The target is a GIY-YIG domain-containing protein.

Target sequence: MNSGIAQPGKAEPQWYLYLLECQRGTYTGITNNLAKRYQAHCTGKGARYTRANPPIALLGAEPFEDRAAASRAEYQLKQQTPSQKRRWAKQWPIQLDAH

Starting nanobody, numbered sequentially along the chain: QVQLVESGGGLVQAGGSLRLSCAASGFTASSYDSGWYRQAPGKEREFVAAILWVGGRTYYADSVKGRFTISRDNAKNTVYLQMNSLKPEDTAVYYCAVTIYNPSRPAGVRTYWGQGTQVTVSS

Backbone model:
């Protein structure tokens, strides 16, 4: 565990659990930078699965306070059926800065 | 604001052809992936075809390979789906999807969907 104490006012990066639509099926992962991670998957640098099966859409992303929480949720989501994963993603649409 | 307008759907006999268009507007980013999905009554939306910005690679669902062709006209920001040898099982609402991403922002990725165009293939 980190030896340091979190400093007041220091922002922690936002973590996400995300679901991608690929040509064949979906891909589940976590990241603290959705746009960079998506680009990595598209260019074959994200994962072995997406190198052969690049993403074509981001279906949804749930925010988490830290990597550990996102990782626990990732494990649970990966155990679900494709239909259940897609239903989960509909509850977590990504909102771009609309204003 | 991003807008997608699909067109080209309609009624066609089995064995016929249709060409779908998806005109995209309201963004200045040059990097975006495009795709087509379809949804038949009572079924989940399924992937049909995609064309990626990087490298321009295309991908197709097994059920449409050899019959459908996706292409893009970057000057018009328009994606096309040429559908040949149509079958009754191709009947569905077809949706255009566009994914825009900006790696400089941690959440700077979003997929936009069109409202859909009906394709009906009669036997």

All structures and outcomes here are computed predictions, untested by experiment.

The first variant changes the binder's CDR3: Tyr101 to Gln, Pro103 to Glu and Gly108 to Phe. The starting design has no reliable pose, so their original contacts are unknown. The model says these mutations weaken the interface. The variant also fails to settle on the target, leaving no contacts to explain why.

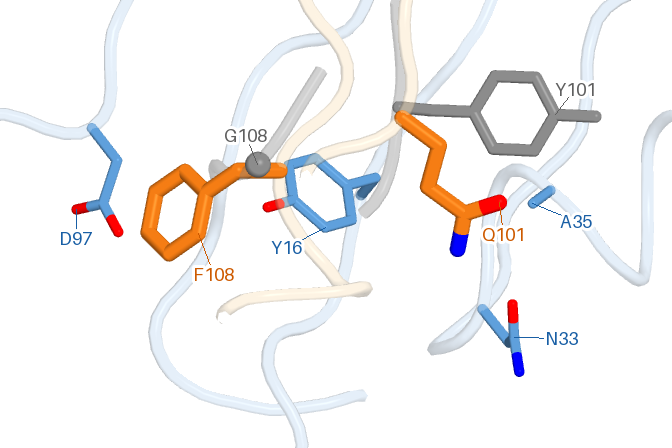
Tyr101 to Gln and Gly108 to Phe near target Tyr16, Asn33 and Ala35, with old side chains gray, new ones orange and target residues blue. Only one of the repeated predictions is pictured each time, with dashes for its possible hydrogen bonds; the text counts only contacts that most of the models share.

Again from the start, Tyr101 goes to Phe, Arg110 to Asn and Tyr112 to Ile, all in CDR3 and without known contacts. The predicted interaction is weaker. No clear pose emerges, and the starting design remains the current lead.

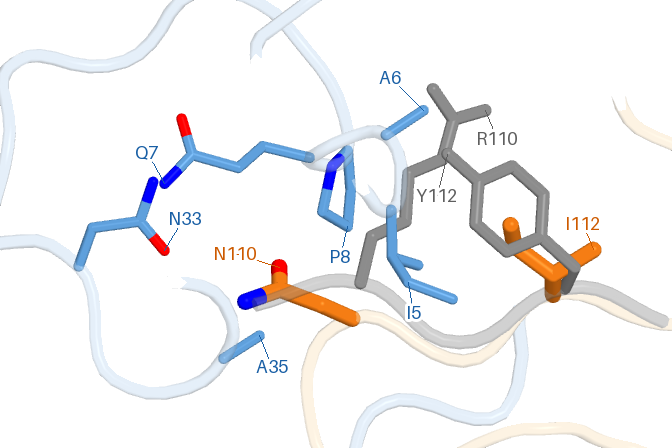
Arg110 to Asn and Tyr112 to Ile, overlaid near target Ile5, Gln7 and Asn33.

The next variant touches each loop: Asp33 to Asn in CDR1, Tyr59 to Leu in CDR2 and Tyr112 to Asn in CDR3. None has established contacts. Predicted binding improves greatly, and this becomes the current lead. A defined pose appears, with binder Asn33 hydrogen bonding to target Tyr38 and the backbone of Ile56. Leu59 packs against target Gln23, Pro54 and Ile56, while Asn112 finds no consistent partner. Unlike a charged Asp, Asn can donate hydrogen bonds and is easier to bury, which may help, though this variant cannot apportion credit.

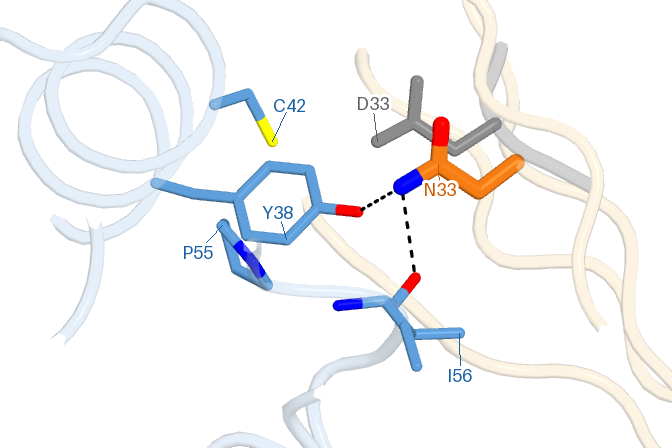
Asp33 to Asn beside target Tyr38, Cys42, Pro55 and Ile56.

Binder Asn33, with its hydrogen bonds to target Tyr38 and Ile56, goes to Val. This leaves a much weaker predicted binder, without a dependable pose. Val has no polar side-chain atoms, so those bonds probably help anchor the complex.

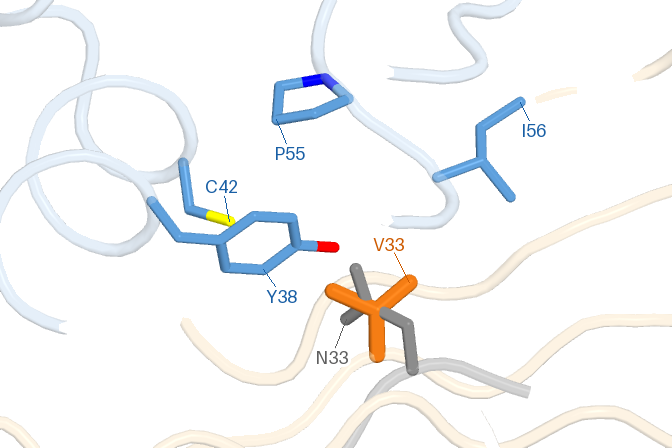
Asn33 to Val beside target Tyr38, Pro55 and Ile56.

Next come Val54 to Ile in CDR2, with Thr99 to Val and Tyr101 to Thr in CDR3. Val54 rests on target Cys42, and Thr99 on Tyr38 and Ala57. Tyr101 lies against the target helix at Ala35, Tyr38 and Gln39, hydrogen bonding to the last. The model says the interface weakens sharply. The pose is lost, and any of these altered contacts could be responsible.

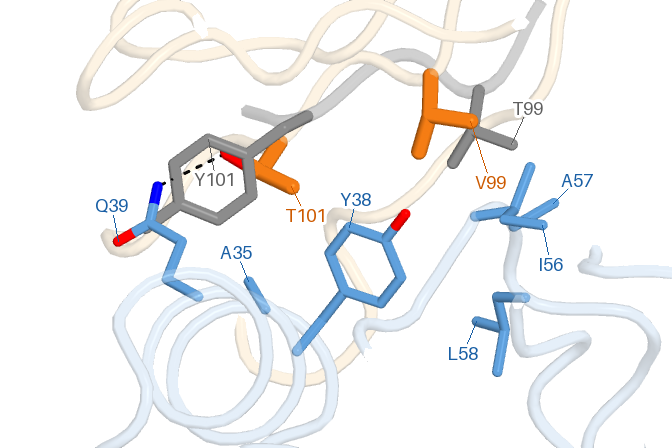
Tyr101 to Thr and Thr99 to Val near target Ala35, Tyr38, Gln39 and Ala57.

Thr99 to Val is then made alone, at the contact with target Tyr38 and Ala57. The predicted interaction is far weaker, with no settled pose, so this mutation could account for the previous result. Val nearly matches Thr in shape, which suggests that the hydroxyl matters. It shows no hydrogen bond to the target and may instead support the binder's own loop.

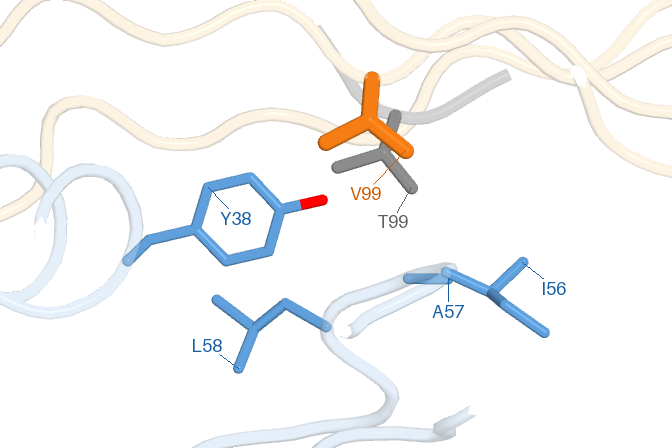
Thr99 to Val beside target Tyr38 and Ala57.

In CDR2, Arg57 goes to Phe. The Arg only grazes target Pro54. Predicted binding drops steeply, and the model cannot place the binder with confidence. So slight a contact does not explain the loss.

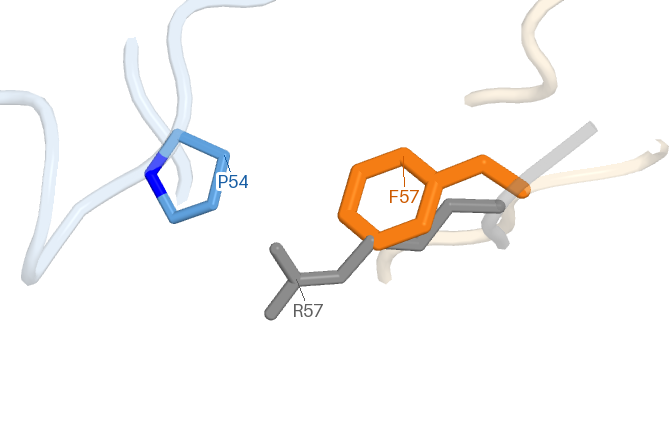
Arg57 to Phe, overlaid near target Pro54.

Binder Leu59, nestled against target Gln23, Pro54 and Ile56, goes back to Tyr. The reversion leaves a much weaker predicted binder with no defined pose. This isolates Leu59 as a necessary part of the earlier gain. The patch probably fits a compact aliphatic side chain better than a long, rigid ring.

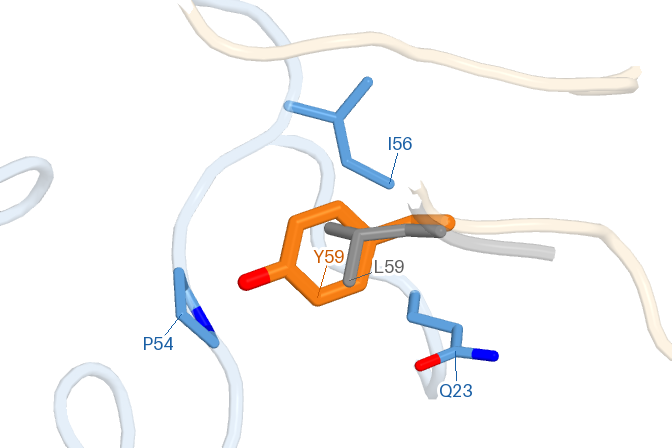
Leu59 to Tyr beside target Gln23, Pro54 and Ile56.

Leu59 to Tyr is now combined with Ala50 to Pro and Pro106 to Thr. Besides Leu59's contacts, Ala50 in CDR2 touches target Ile56, and Pro106 in CDR3 leans on target Asn33 while hydrogen bonding backbone to backbone with Leu34 and Ala35. The model says the interface is greatly weakened, and the pose disappears. Tyr59 alone already does that, so little is learned about the others.

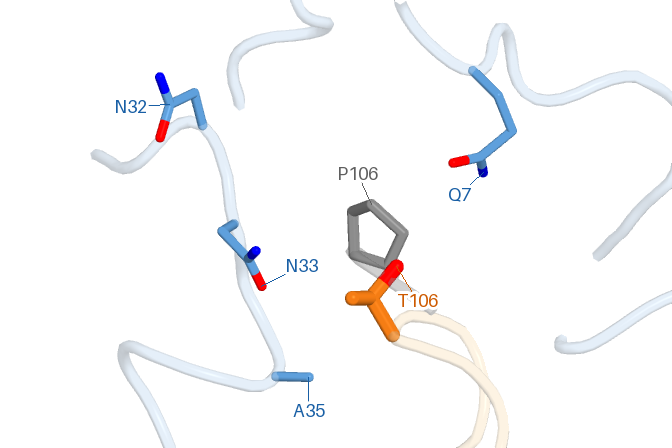
Pro106 to Thr, overlaid near target Asn32, Asn33 and Ala35.

Within CDR3, Pro103 goes to Val, Arg105 to Pro and Pro106 to Ile. Pro103 brushes target Ala35, Arg105 lightly meets target Asn33, Ala35 and Leu96, and Pro106 makes the backbone bonds to Leu34 and Ala35. The predicted interaction is much weaker, with no reliable placement. Moving prolines changes where a loop can bend, which may pull those bonds out of alignment.

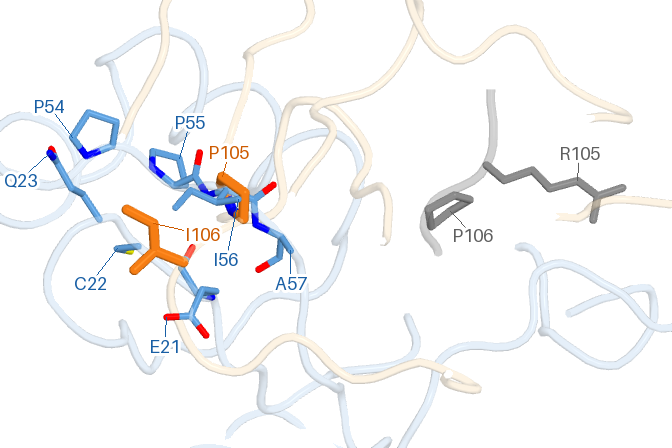
Pro106 to Ile and Arg105 to Pro, overlaid with target Glu21, Gln23, Pro54 and Ile56.

Val109 in CDR3 sits among target Ala35, Tyr38 and Leu58, and is changed to Thr. Predicted binding falls heavily, and no firm pose remains. The shape is similar, so the likely cost is burying a hydroxyl in a hydrophobic site.

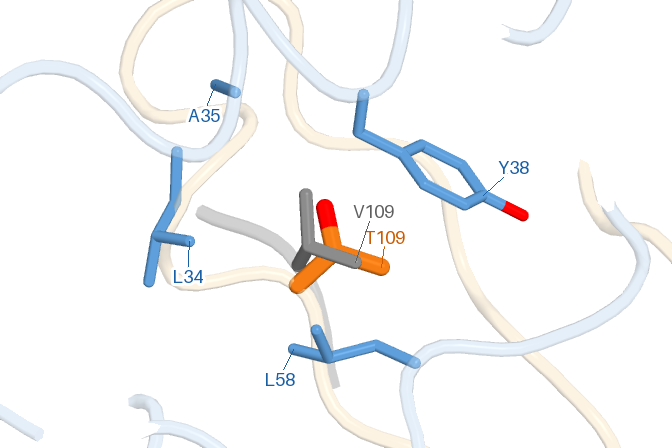
Val109 to Thr, overlaid near target Leu34, Ala35, Tyr38 and Leu58.

The same Val109, in the same pocket, goes to Trp. This leaves a far weaker predicted binder, again without a stable placement. Trp is hydrophobic but much larger, so the site seems to restrict size as well as polarity.

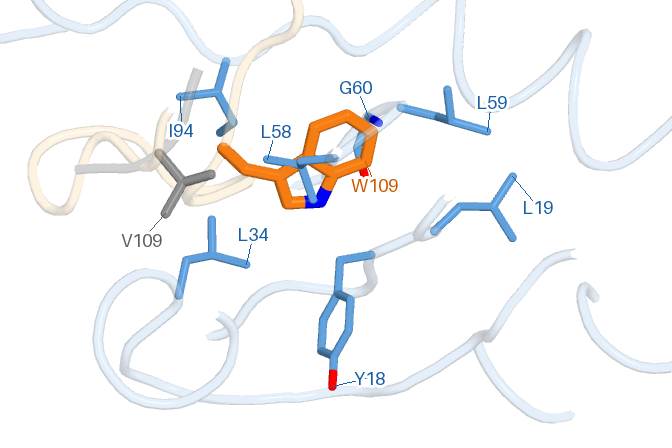
Val109 to Trp, overlaid near target Leu34, Leu58 and Ile94.

Another CDR3 variant takes Tyr101 to Arg, Asn102 to Tyr and Ala107 to Pro. Tyr101 covers target Ala35, Tyr38 and Gln39. Asn102 just reaches Ala35, and Ala107 skims target Tyr16, Leu34, Ile94 and Leu96. The model says the interface is severely weakened and offers no trustworthy pose. A charge against the helix or a newly constrained backbone could be the cause, but the effects cannot be separated.

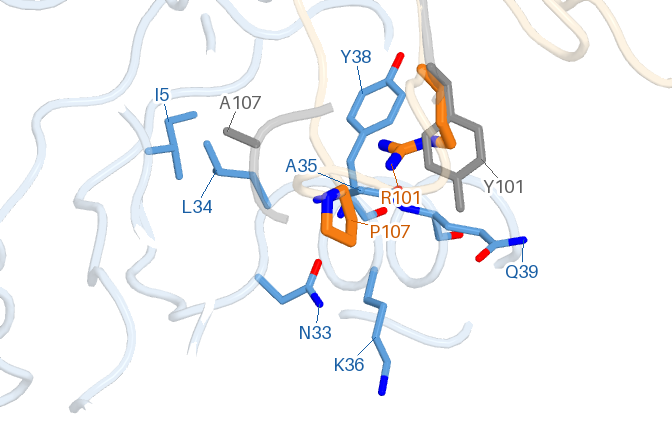
Tyr101 to Arg and Ala107 to Pro, overlaid near target Leu34, Ala35, Tyr38 and Gln39.

Leu59 to Lys comes with Gly108 to Asp and Arg110 to Lys. Leu59 occupies the patch at target Gln23, Pro54 and Ile56. In CDR3, Gly108 is in faint contact with target Ala35 and Leu96, and Arg110 lies on Leu96. The predicted interaction is far weaker, and the pose is lost. New charges at binder positions 59 and 108 would face largely nonpolar surfaces, a plausible but unisolated cause.

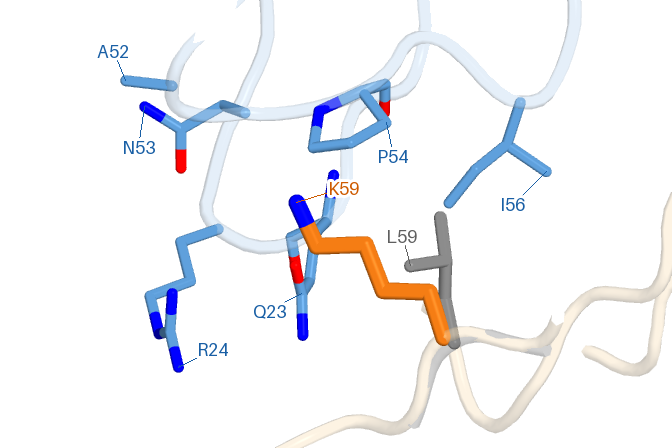
Leu59 to Lys, overlaid near target Gln23, Arg24, Pro54 and Ile56.

Binder Tyr101 goes to Leu, where the ring packs against target Ala35, Tyr38 and Gln39 and hydrogen bonds to Gln39. Predicted binding improves, and this variant becomes the current lead. Leu101 still touches Ala35 and Gln39, but gives up Tyr38 and the hydrogen bond. Elsewhere, binder Leu52 gains target Pro54, and Val109 trades Ala35 for Leu34. The hydrogen bond appears dispensable, and the smaller hydrophobic side chain may let the loops seat better.

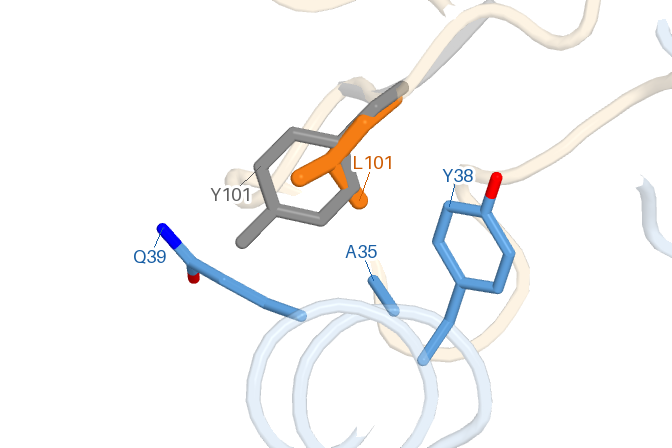
Tyr101 to Leu beside target Ala35, Tyr38 and Gln39.

On this lead, binder Pro106 goes to Gly. The proline rests on target Asn33 and makes backbone hydrogen bonds to Leu34 and Ala35. The mutation leaves a much weaker predicted binder with no clear pose. Gly could form the same bonds, so proline's packing or rigidity probably matters, consistent with the earlier Thr and Ile variants.

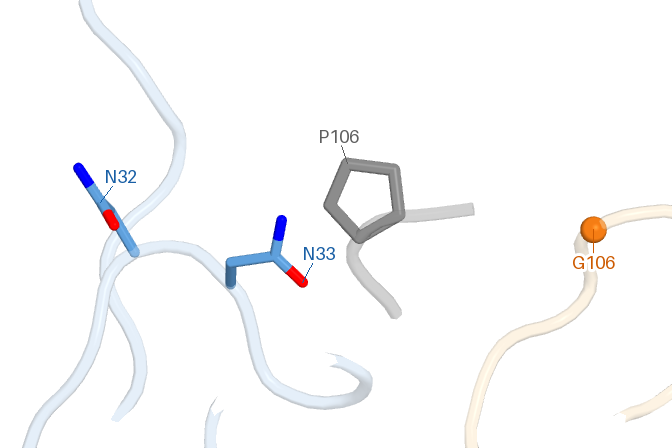
Pro106 to Gly, overlaid near target Asn32 and Asn33.

Pro106 to Leu is paired with Val109 to Ile and Thr111 to Tyr. Pro106 holds the contacts just described, Val109 packs against target Leu34, Tyr38 and Leu58, and Thr111 hydrogen bonds to the Leu58 backbone. The model says the interface weakens drastically, with no dependable pose. Losing the proline may suffice, though crowding at 109 or losing the Thr hydroxyl could contribute.

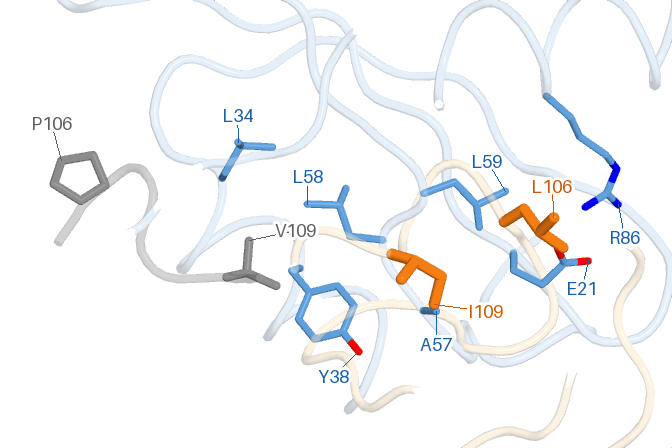
Val109 to Ile and Pro106 to Leu, overlaid near target Leu34, Tyr38 and Leu58.

In CDR1, Ser31 has no lasting target contact and goes to Asn. The predicted interaction is neither appreciably stronger nor weaker, and the current lead stays. Asn31 likewise finds no partner, which probably explains the tolerance, although binder Asn33 now packs against target Ile56.

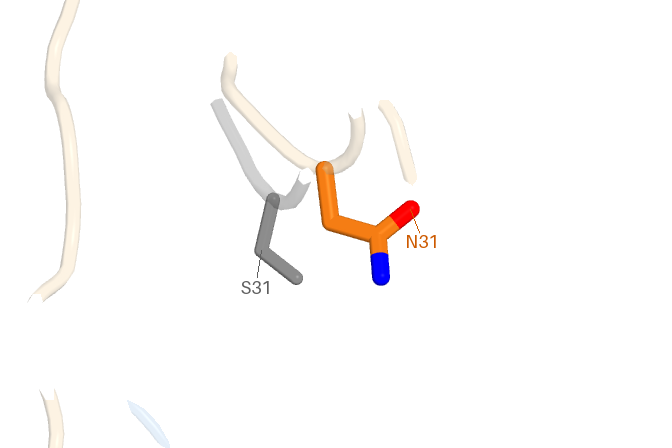
Ser31 to Asn, with no target residue close enough to draw.

Ser31 to Asn is then combined with Gly55 to Asp in CDR2 and Arg110 to Tyr in CDR3. Ser31 and Gly55 have no consistent target contact, while Arg110 lies on target Leu96. Predicted binding improves greatly, and all three mutations are carried forward. Asn31 and Asp55 still lack partners, but Tyr110 spreads across target Ile94, Gln95 and Leu96. Binder Val2 gains target Leu96, Glu44 gains Ser83, and Asn33 packs against Ile56. An aromatic ring on this largely hydrophobic stretch is the likeliest explanation. Asn31 alone changes little, but Tyr110 is never separated from Asp55.

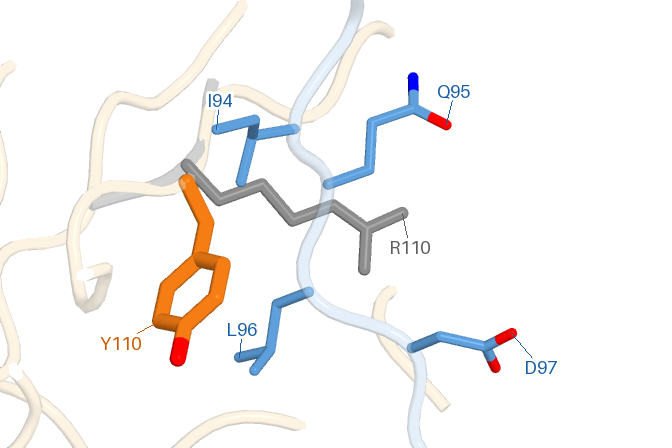
Arg110 to Tyr beside target Ile94, Gln95, Leu96 and Asp97.

This variant is the best design overall, with a confidently modelled interface and far better predicted binding than the start. It carries Ser31 to Asn, Asp33 to Asn, Gly55 to Asp, Tyr59 to Leu, Tyr101 to Leu, Arg110 to Tyr and Tyr112 to Asn.

Final sequence: QVQLVESGGGLVQAGGSLRLSCAASGFTASNYNSGWYRQAPGKEREFVAAILWVDGRTLYADSVKGRFTISRDNAKNTVYLQMNSLKPEDTAVYYCAVTILNPSRPAGVYTNWGQGTQVTVSS

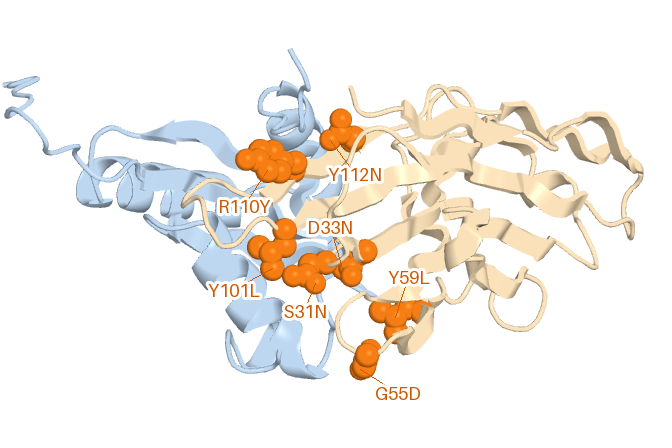
The final complex, with the target pale blue, the binder pale orange and side chains that differ from the start as orange spheres.

The predictions favor closely fitted hydrophobic packing, secured by hydrogen bonds to the target's backbone. Around target Pro54 and Ile56, they favor Leu at binder position 59, supported by Phe47, Ala50 and Leu52. At binder position 33 they favor the amide of Asn, which bonds to target Tyr38 and the backbone of Pro55 and Ile56. Along the target helix from Leu34 to Gln39, they favor a CDR3 with Thr's hydroxyl at 99, an aliphatic Leu at 101, a rigid Pro at 106 and a small, nonpolar Val at 109.

Target Ile94 to Leu96 appears to suit an aromatic residue at binder position 110, with Thr111 and Asn112 bonding to the backbone there. Framework Glu44 and Asp62 form modelled salt bridges to target Arg87 and Arg24, though neither is tested by mutation.

The predictions argue against Val at binder positions 33 or 99, Tyr at 59, Phe at 57, replacing Pro106, and a polar or much larger side chain at 109. Even substitutions of nearly identical shape can cost the modelled pose, so they favor matching both size and polarity at each contact.